Interviewer: The starting design is a 93-residue minibinder: NEYKIIDVKDLIEMLEAIIELVKKGNYKKAYRAVKALQMFVDQFTKEYDEEAEEEGEDDEKKKKVKRALKLLSYALNILEYIIKKKLAKLLNN

Its target is an SRPBCC family protein from Ferroplasmaceae: MEFKKEIEVNSDREDIWELIKDYKRIPEFWHGTRSIEKEGNYYMVQFAFPGKGKMQLKEDEDNFILSENYLKGPFTGEKTTQLYGNDPVKIVSVWNIKLSPMLRAFSNKLQGHFEQGTEDALKRIKDYFESS

Co-folded model of the target and the binder:
């Protein structure tokens, strides 16, 4: 499944980037992820639905891209979050993932949930920076 | 805090999708889907009991949700049995 969501945030790009790149804060905004533990060069992810994932993170500070590469779990593939501009900042979340064989029967329903969860996560980030 | 990504309506719709796979004779995919949905129902049941008690939800609402989860679990057990039987028959031919 492949999809893109974006949102505009009226705030400083560097402040948003510090939040985006901090994996410990991902569960605060991305409620499909309940916890992340760093284990060596990998991150072990507990999801809100059944299953655990294993991923790698790549940070591109020059272009403000966080790449989450899921190697094992209920899905595999890549999610990227990229920032464009500055005050306002456009946050773009791009998903290019493949469901595990057990979940493929539910791909249409699960894509809807991933899309809605992404919209909700981006909205939480926007509200975080714009509330005051 | 809202931790639900999947609700009871979603679980019912996922069961309906499995029934369609069985009708089409796609028993291998149906079996994998039954096992996955059993995991979703089990996790949802455990988490719902904990959340409902903490939030003090209406007794009638709790009763309806628990009944729906029980029926889903029962239906999945029946589907699993039917699908296993169909798969075993195909492998013996």
């Amino acid at each position: 499944m492949e999809f893109k969501k974006e949102i505009e945030v009226n705030s400083d790009r560097e402040d948003i980037w510090e939040l985006i790149k901090d994996y410990k804060r991902i569960p605060e905004f991305w409620h499909g992820t309940r916890s992340i533990e760093k284990e060596g060069n990998y991150y072990m992810v507990q999801f809100a639905f059944p299953g655990k994932g294993k991923m790698q993170l790549k940070e591109d500070e020059d272009n403000f891209i966080l790449s989450e590469n899921y190697l094992k779990g209920p899905f595999t593939g890549e999610k990227t979050t990229q920032l464009y501009g500055n005050d306002p900042v456009k946050i773009v979340s791009v998903w290019n993932i493949k469901l595990s064989p057990m979940l493929r029967a539910f791909s249409n329903k699960l894509q809807g949930h991933f899309e809605q969860g992404t919209e909700d996560a981006l909205k939480r980030i926007k509200d975080y920076f714009e509330s005051s | 805090n809202e931790y639900k990504i999947i609700d009871v309506k979603d679980l019912i719709e996922m069961l309906e999708a499995i029934i369609e796979l069985v009708k089409k004779g796609n028993y291998k995919k149906a079996y994998r889907a039954v096992k996955a949905l059993q995991m979703f129902v089990d996790q949802f049941t455990k988490e719902y009991d904990e959340e409902a008690e903490e939030e003090g939800e209406d007794d009638e609402k709790k009763k309806k949700v628990k009944r729906a989860l029980k029926l889903l679990s029962y239906a999945l057990n029946i589907l699993e049995y039917i699908i296993k039987k169909k798969l075993a028959k195909l492998l013996n031919n």

How does one sit on the other?

Designer: Every structure and every effect on binding here is a computed prediction, not a measurement. The binder uses its N-terminal loop and first two helices. Its M14, A17, I18 and A33 gather around the target's F106, while its F40 lies against the target's F49, P50 and L103. In the loop, I5 and I6 rest on the target's H113. Salt bridges flank this hydrophobic center, joining the binder's D10 and E13 to the target's K109, and the binder's E47 to the target's R34.

Interviewer: The first step is E2Q+E13Q. How does it fare?

Designer: It scores below the start, which stays in place. On helix 1, Q13 still hydrogen-bonds to the target's K109, but a neutral amide cannot keep the salt bridge. Loop position 2 only grazes the target's H31 either way, and the binder's Y3 gains contact with the target's R34. The lost charge pair is a plausible cause, though neither mutation is isolated.

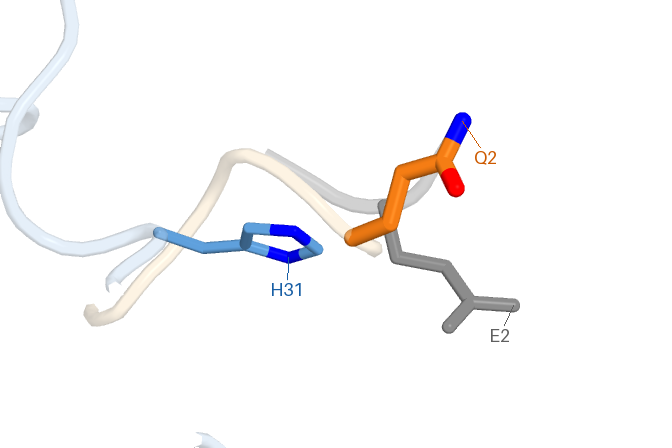
E2Q beside the target's H31, with the old side chain gray, the new one orange and target residues blue. The close-ups each come from a single predicted structure, whose polar contacts are dashed; the description keeps to bonds found in a majority of the models.

Interviewer: What about D10N+Q43Y?

Designer: That ranks far lower than the start. D10 on helix 1 paired with the target's K109 and hydrogen-bonded to its H113, while Q43 on helix 2 bonded to the backbone of the target's A48. The variant cannot be placed reliably, so the lost charge and the bulky new ring are only suspects.

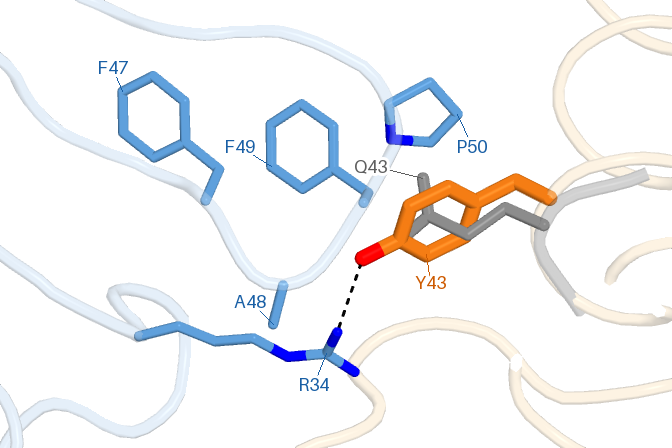
Q43Y with the target's R34, A48, F49 and P50.

Interviewer: And R32L on its own?

Designer: It scores above the start and becomes the best design so far. Arginine at this helix 2 position touched the target's P101, and leucine reaches both P101 and M102. Proline and methionine offer a nonpolar surface, which probably suits leucine better than a long, charged side chain.

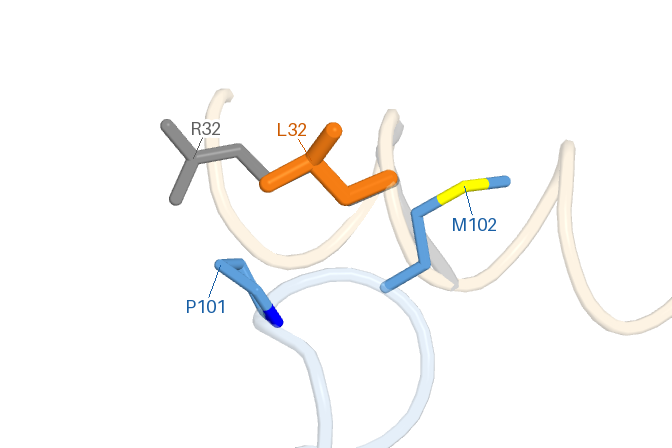
R32L next to the target's P101 and M102.

Interviewer: What does I18V+Q43G do on top of that?

Designer: It is expected to hurt badly, and is dropped. On helix 1, the shorter V18 still meets the target's F106. Q43 lay against the target's F49 and P50 and bonded to its A48 backbone, whereas glycine just brushes P50. Glycine could also loosen helix 2, but the valine may share the blame.

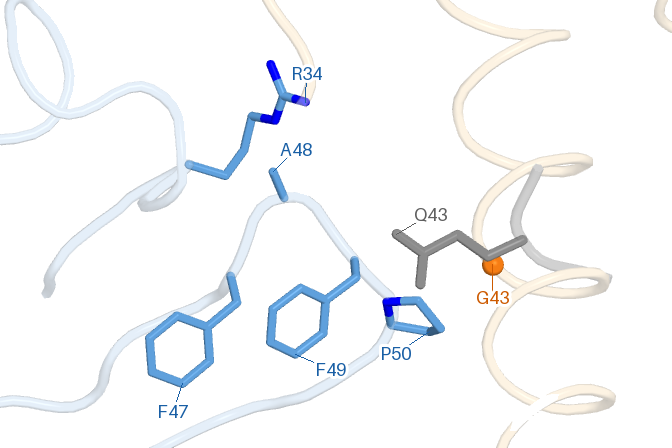
Q43G with the target's R34, A48, F49 and P50.

Interviewer: How does I6F+A36G compare?

Designer: It ranks higher, and both mutations are carried forward. In the loop, I6 touched the target's H113, and the larger phenylalanine also reaches L110. On helix 2, A36 rested on the target's M102, while glycine only skims M102 and L103. The binder's L37 and M39 gain contacts with the target's F106 and M102 respectively, and its K29 leaves the target's A105. The ring may fill space while glycine lets the helix settle closer, but the credit cannot be divided.

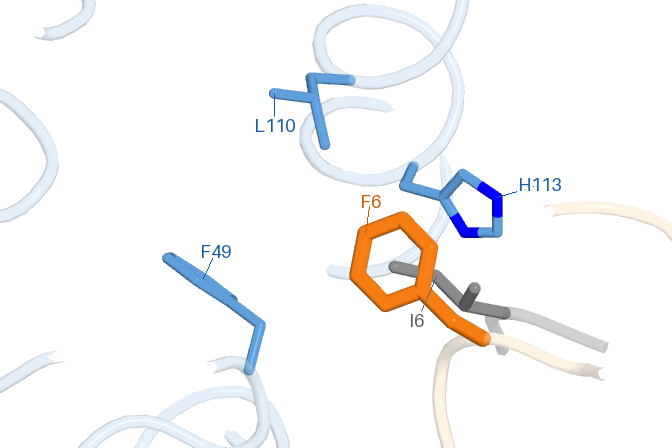
I6F among the target's F49, L110 and H113.

Interviewer: What happens with E80K?

Designer: It scores about level with the best design so far and is not kept. Position 80 is on helix 3, where neither side chain makes lasting contact with the target. That probably explains why reversing the charge matters so little.

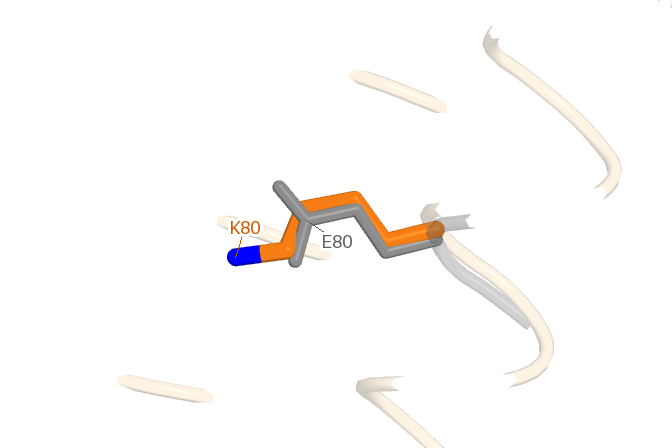
E80K, with no target residue near enough to draw.

Interviewer: How about I18M+K35T+G36A?

Designer: This is expected to be a weaker binder, so it is set aside. I18 touched the target's F106, but methionine finds no steady partner. On helix 2, T35 meets the target's M102 as lysine did, and the restored A36 leans on it again. The L37 and M39 contacts that arrived with glycine disappear. That fits the idea that a small residue at 36 lets its neighbors approach, without proving it.

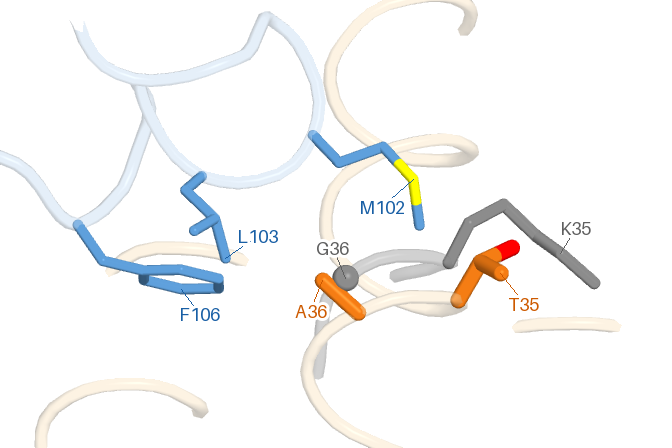
G36A and K35T near the target's M102, L103 and F106.

Interviewer: Where does D10P+M39Q land?

Designer: It scores far below the best design so far. D10 formed a salt bridge with the target's K109, and M39 on helix 2 spanned the target's P50 and M102. No dependable arrangement emerges for the variant. Proline could distort helix 1 as well as removing the charge, and glutamine is more polar than methionine.

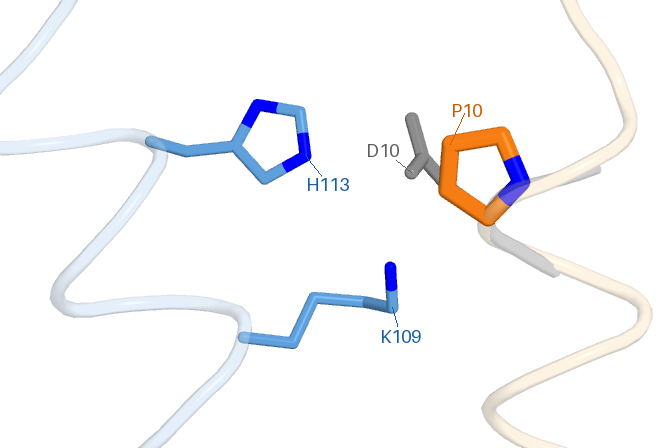
D10P, laid onto the earlier design's pose, with the target's K109 and H113.

Interviewer: The next step is E2Y+K35L+D58E. What comes of it?

Designer: It is expected to help, and becomes the best design so far. E2 touched the target's H31 and paired with its R124, while tyrosine lies against the target's R34 instead. L35 keeps lysine's contact with the target's M102, plausibly as a better nonpolar match. Loop position 58 stays out of the interface. Elsewhere, the binder's I5 and K29 pick up the target's H31 and A105, while the binder's L37 and F40 let go of the target's F106 and L103. No single mutation can claim the gain.

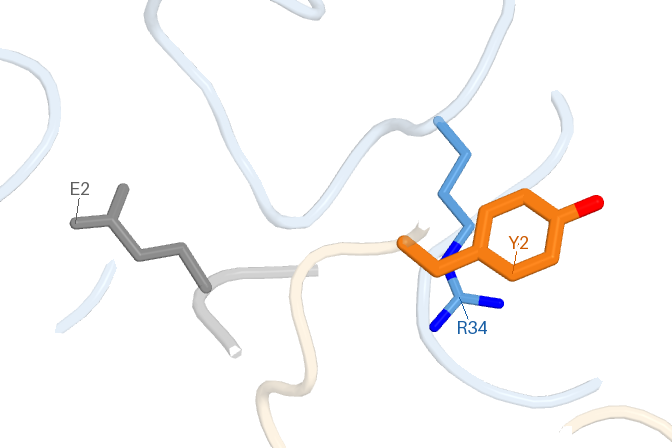
E2Y by the target's R34, with the old binder laid onto the new pose.

Interviewer: What about M14Y+I18N+E47K?

Designer: It ranks far lower and is discarded. M14 and I18 on helix 1 both met the target's F106, and E47 on helix 2 paired with the target's R34. The new placement is too uncertain to read. Tyrosine might crowd the site, asparagine removes hydrophobic surface, and lysine would bring a positive charge toward an arginine.

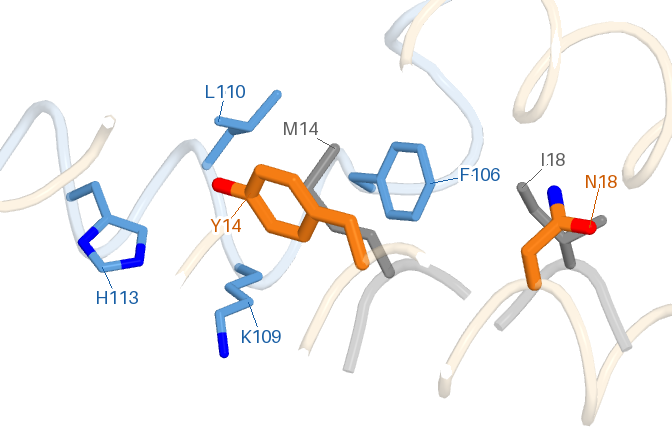
M14Y and I18N with the target's F106, K109, L110 and H113.

Interviewer: And I18V+F40M?

Designer: A much weaker binder is expected, so neither is kept. V18 still reaches the target's F106. F40 on helix 2 covered the target's F49 and P50, but methionine holds only P50. The binder's Y2 and K29 also lose contacts, while its I5 and L37 gain some. Losing contact between aromatic rings may matter, although I18V has now appeared in two large drops.

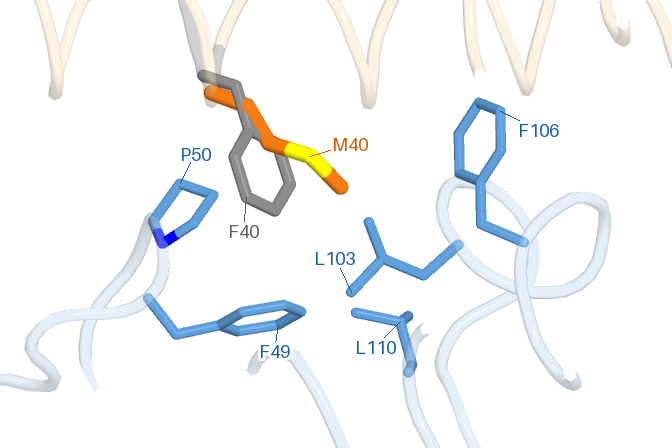
F40M among the target's F49, P50, L103, F106 and L110.

Interviewer: What if the pair is I5V+F40M?

Designer: That scores below the best design so far, which stands. M40 again loses the target's F49. In the loop, V5 keeps the target's A48, gives up its H31 and gains a backbone hydrogen bond to its H113. The repeated loss at F49 suggests that the binder's ring is useful, but F40M is not isolated in either step.

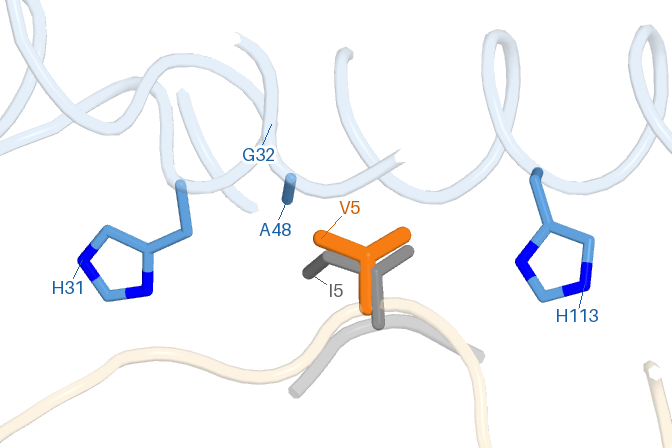
I5V with the target's H31, G32, A48 and H113.

Interviewer: How does M14L do alone?

Designer: It ranks far lower, so methionine stays. M14 touched both F106 and K109 on the target, whereas leucine reaches only F106. The binder's D10 also stops nestling against K109, and its Y3 loses a backbone hydrogen bond to the target's R34. New contacts from the binder's I5 and F40 do not make up for this. Both residues are hydrophobic, so the likely difference is shape, with unbranched methionine reaching where leucine cannot.

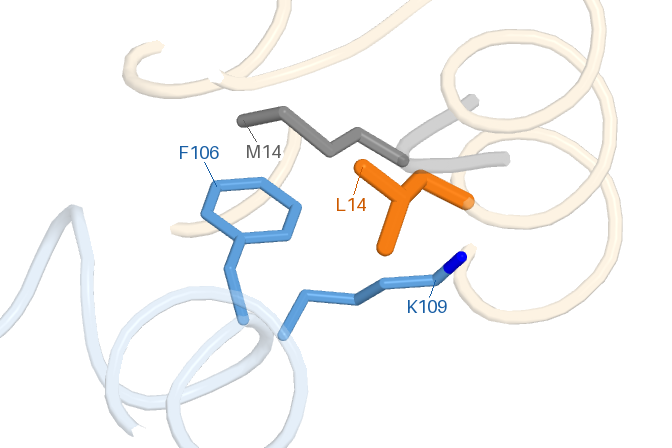
M14L beside the target's F106 and K109.

Interviewer: What is the result for F6Q+L21I+L32A?

Designer: It is expected to hurt a great deal, and is not carried forward. F6 sat among the target's F49, L110 and H113, and glutamine holds none of them. A32 hardly reaches the target's P101 and M102, which leucine covered. Position 21 on helix 1 only grazes the target's A105 either way. The binder shifts, and its Y2 and Y3 lose their contacts, perhaps because two hydrophobic anchors go at once.

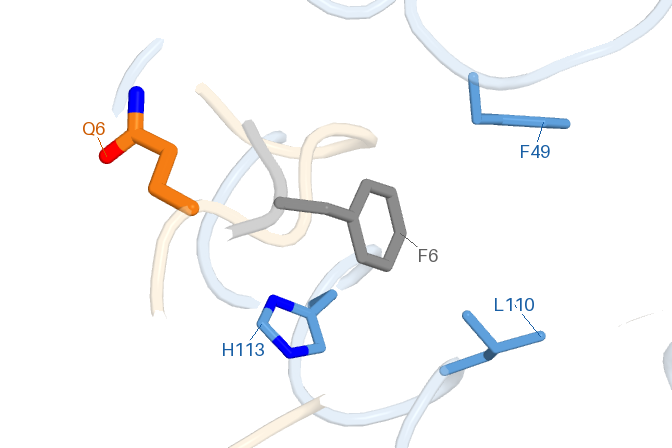
F6Q among the target's F49, L110 and H113.

Interviewer: How about M14V+G36I+F40W?

Designer: This scores far below the best design so far, and no trustworthy complex results. Valine may be too short to span the target's F106 and K109 as M14 did. Isoleucine adds bulk where G36 skimmed the target's M102 and L103, and tryptophan may overfill the place of F40 beside the target's F49 and P50. Any of these could contribute.

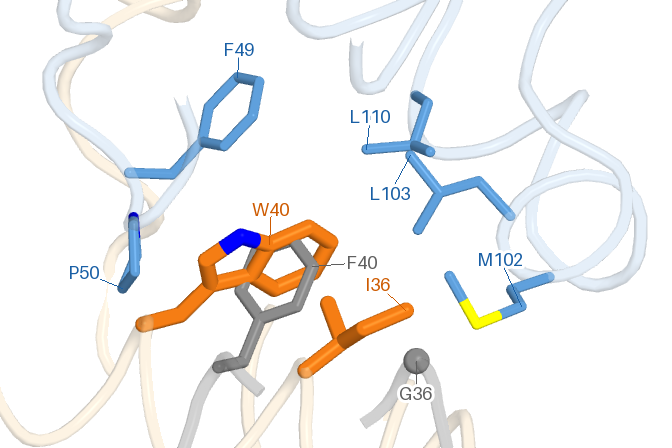
F40W and G36I with the target's F49, P50, M102, L103 and L110.

Interviewer: What does Y3E change?

Designer: It ranks about the same, and tyrosine is retained. Y3 in the loop rested on the target's H31 and made a backbone hydrogen bond to its R34. Glutamate instead hydrogen-bonds to H31 and forms a salt bridge with the target's R124, while the binder's I5 slips off H31. The trade appears roughly even.

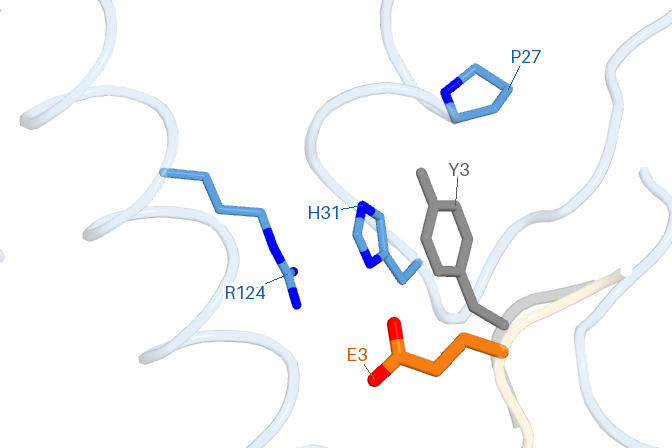
Y3E near the target's P27, H31 and R124.

Interviewer: And L35E+F40L+Q43N?

Designer: It is expected to be a far weaker binder, and is dropped. All three helix 2 positions keep their target partners: M102 for 35, F49 and P50 for 40, and P50 for 43. Those contacts therefore do not explain the result. Farther off, the binder's Y2 gains the target's A48, but its Y3 and D10 lose hydrogen bonds and its I5 leaves the target's H31. A poorer overall fit is one possibility.

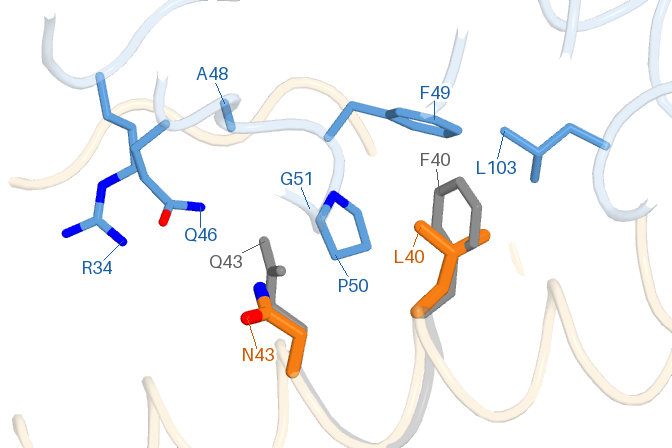
Q43N and F40L with the target's R34, A48, F49, P50 and L103.

Interviewer: Where does I5V+E51A come out?

Designer: It ranks lower and is not kept. V5 again trades the target's H31 for a backbone hydrogen bond to its H113. The binder's Y2 and Y3 stop resting on the target's R34 and H31, though the binder's F40 regains the target's L103. Position 51 on helix 2 has no steady partner before or after, so valine is the likelier cause, possibly by unsettling the loop.

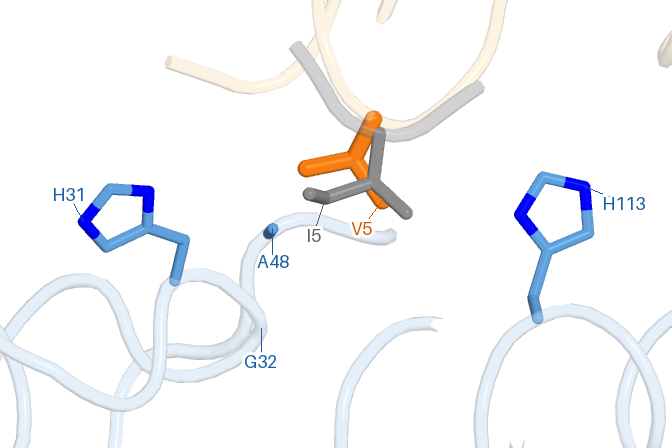
I5V beside the target's H31, G32, A48 and H113.

Interviewer: Which design is best overall?

Designer: The one carrying E2Y+I6F+R32L+K35L+A36G+D58E. It ranks far higher than the start, and its interface is predicted with confidence.

Its sequence is: NYYKIFDVKDLIEMLEAIIELVKKGNYKKAYLAVLGLQMFVDQFTKEYDEEAEEEGEEDEKKKKVKRALKLLSYALNILEYIIKKKLAKLLNN

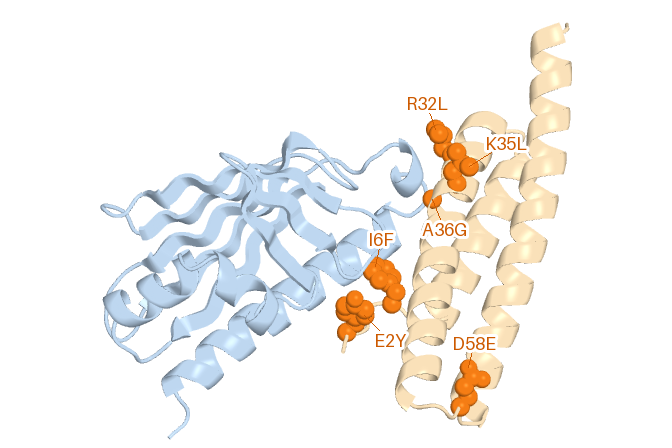
The whole final complex, with the target pale blue, the binder pale orange and side chains that differ from the start as orange spheres.

Interviewer: So what does this target want from a binder?

Designer: The predictions favor a closely fitted hydrophobic face. The clearest evidence comes from single mutations: methionine at binder position 14 to span the target's F106 and K109, and leucine at 32 to cover its P101 and M102.

Combined mutations suggest the rest. In the binder's loop, they favor tyrosine at 2, isoleucine at 5, and phenylalanine at 6 among the target's F49, L110 and H113. On the helices, they favor isoleucine at 18 against the target's F106, leucine at 35 and methionine at 39 around its M102, and glycine at 36. Phenylalanine at 40 and glutamine at 43 suit the target's loop around P50. At the rim, acidic side chains at 10, 13 and 47 complement the target's K109 and R34.

Binder positions 3 and 80 tolerate the changes seen there. Elsewhere, the predictions argue against removing the rim's negative charges, putting polar residues on the hydrophobic face, adding bulk at 36, or assuming that one hydrophobic side chain can stand in for another.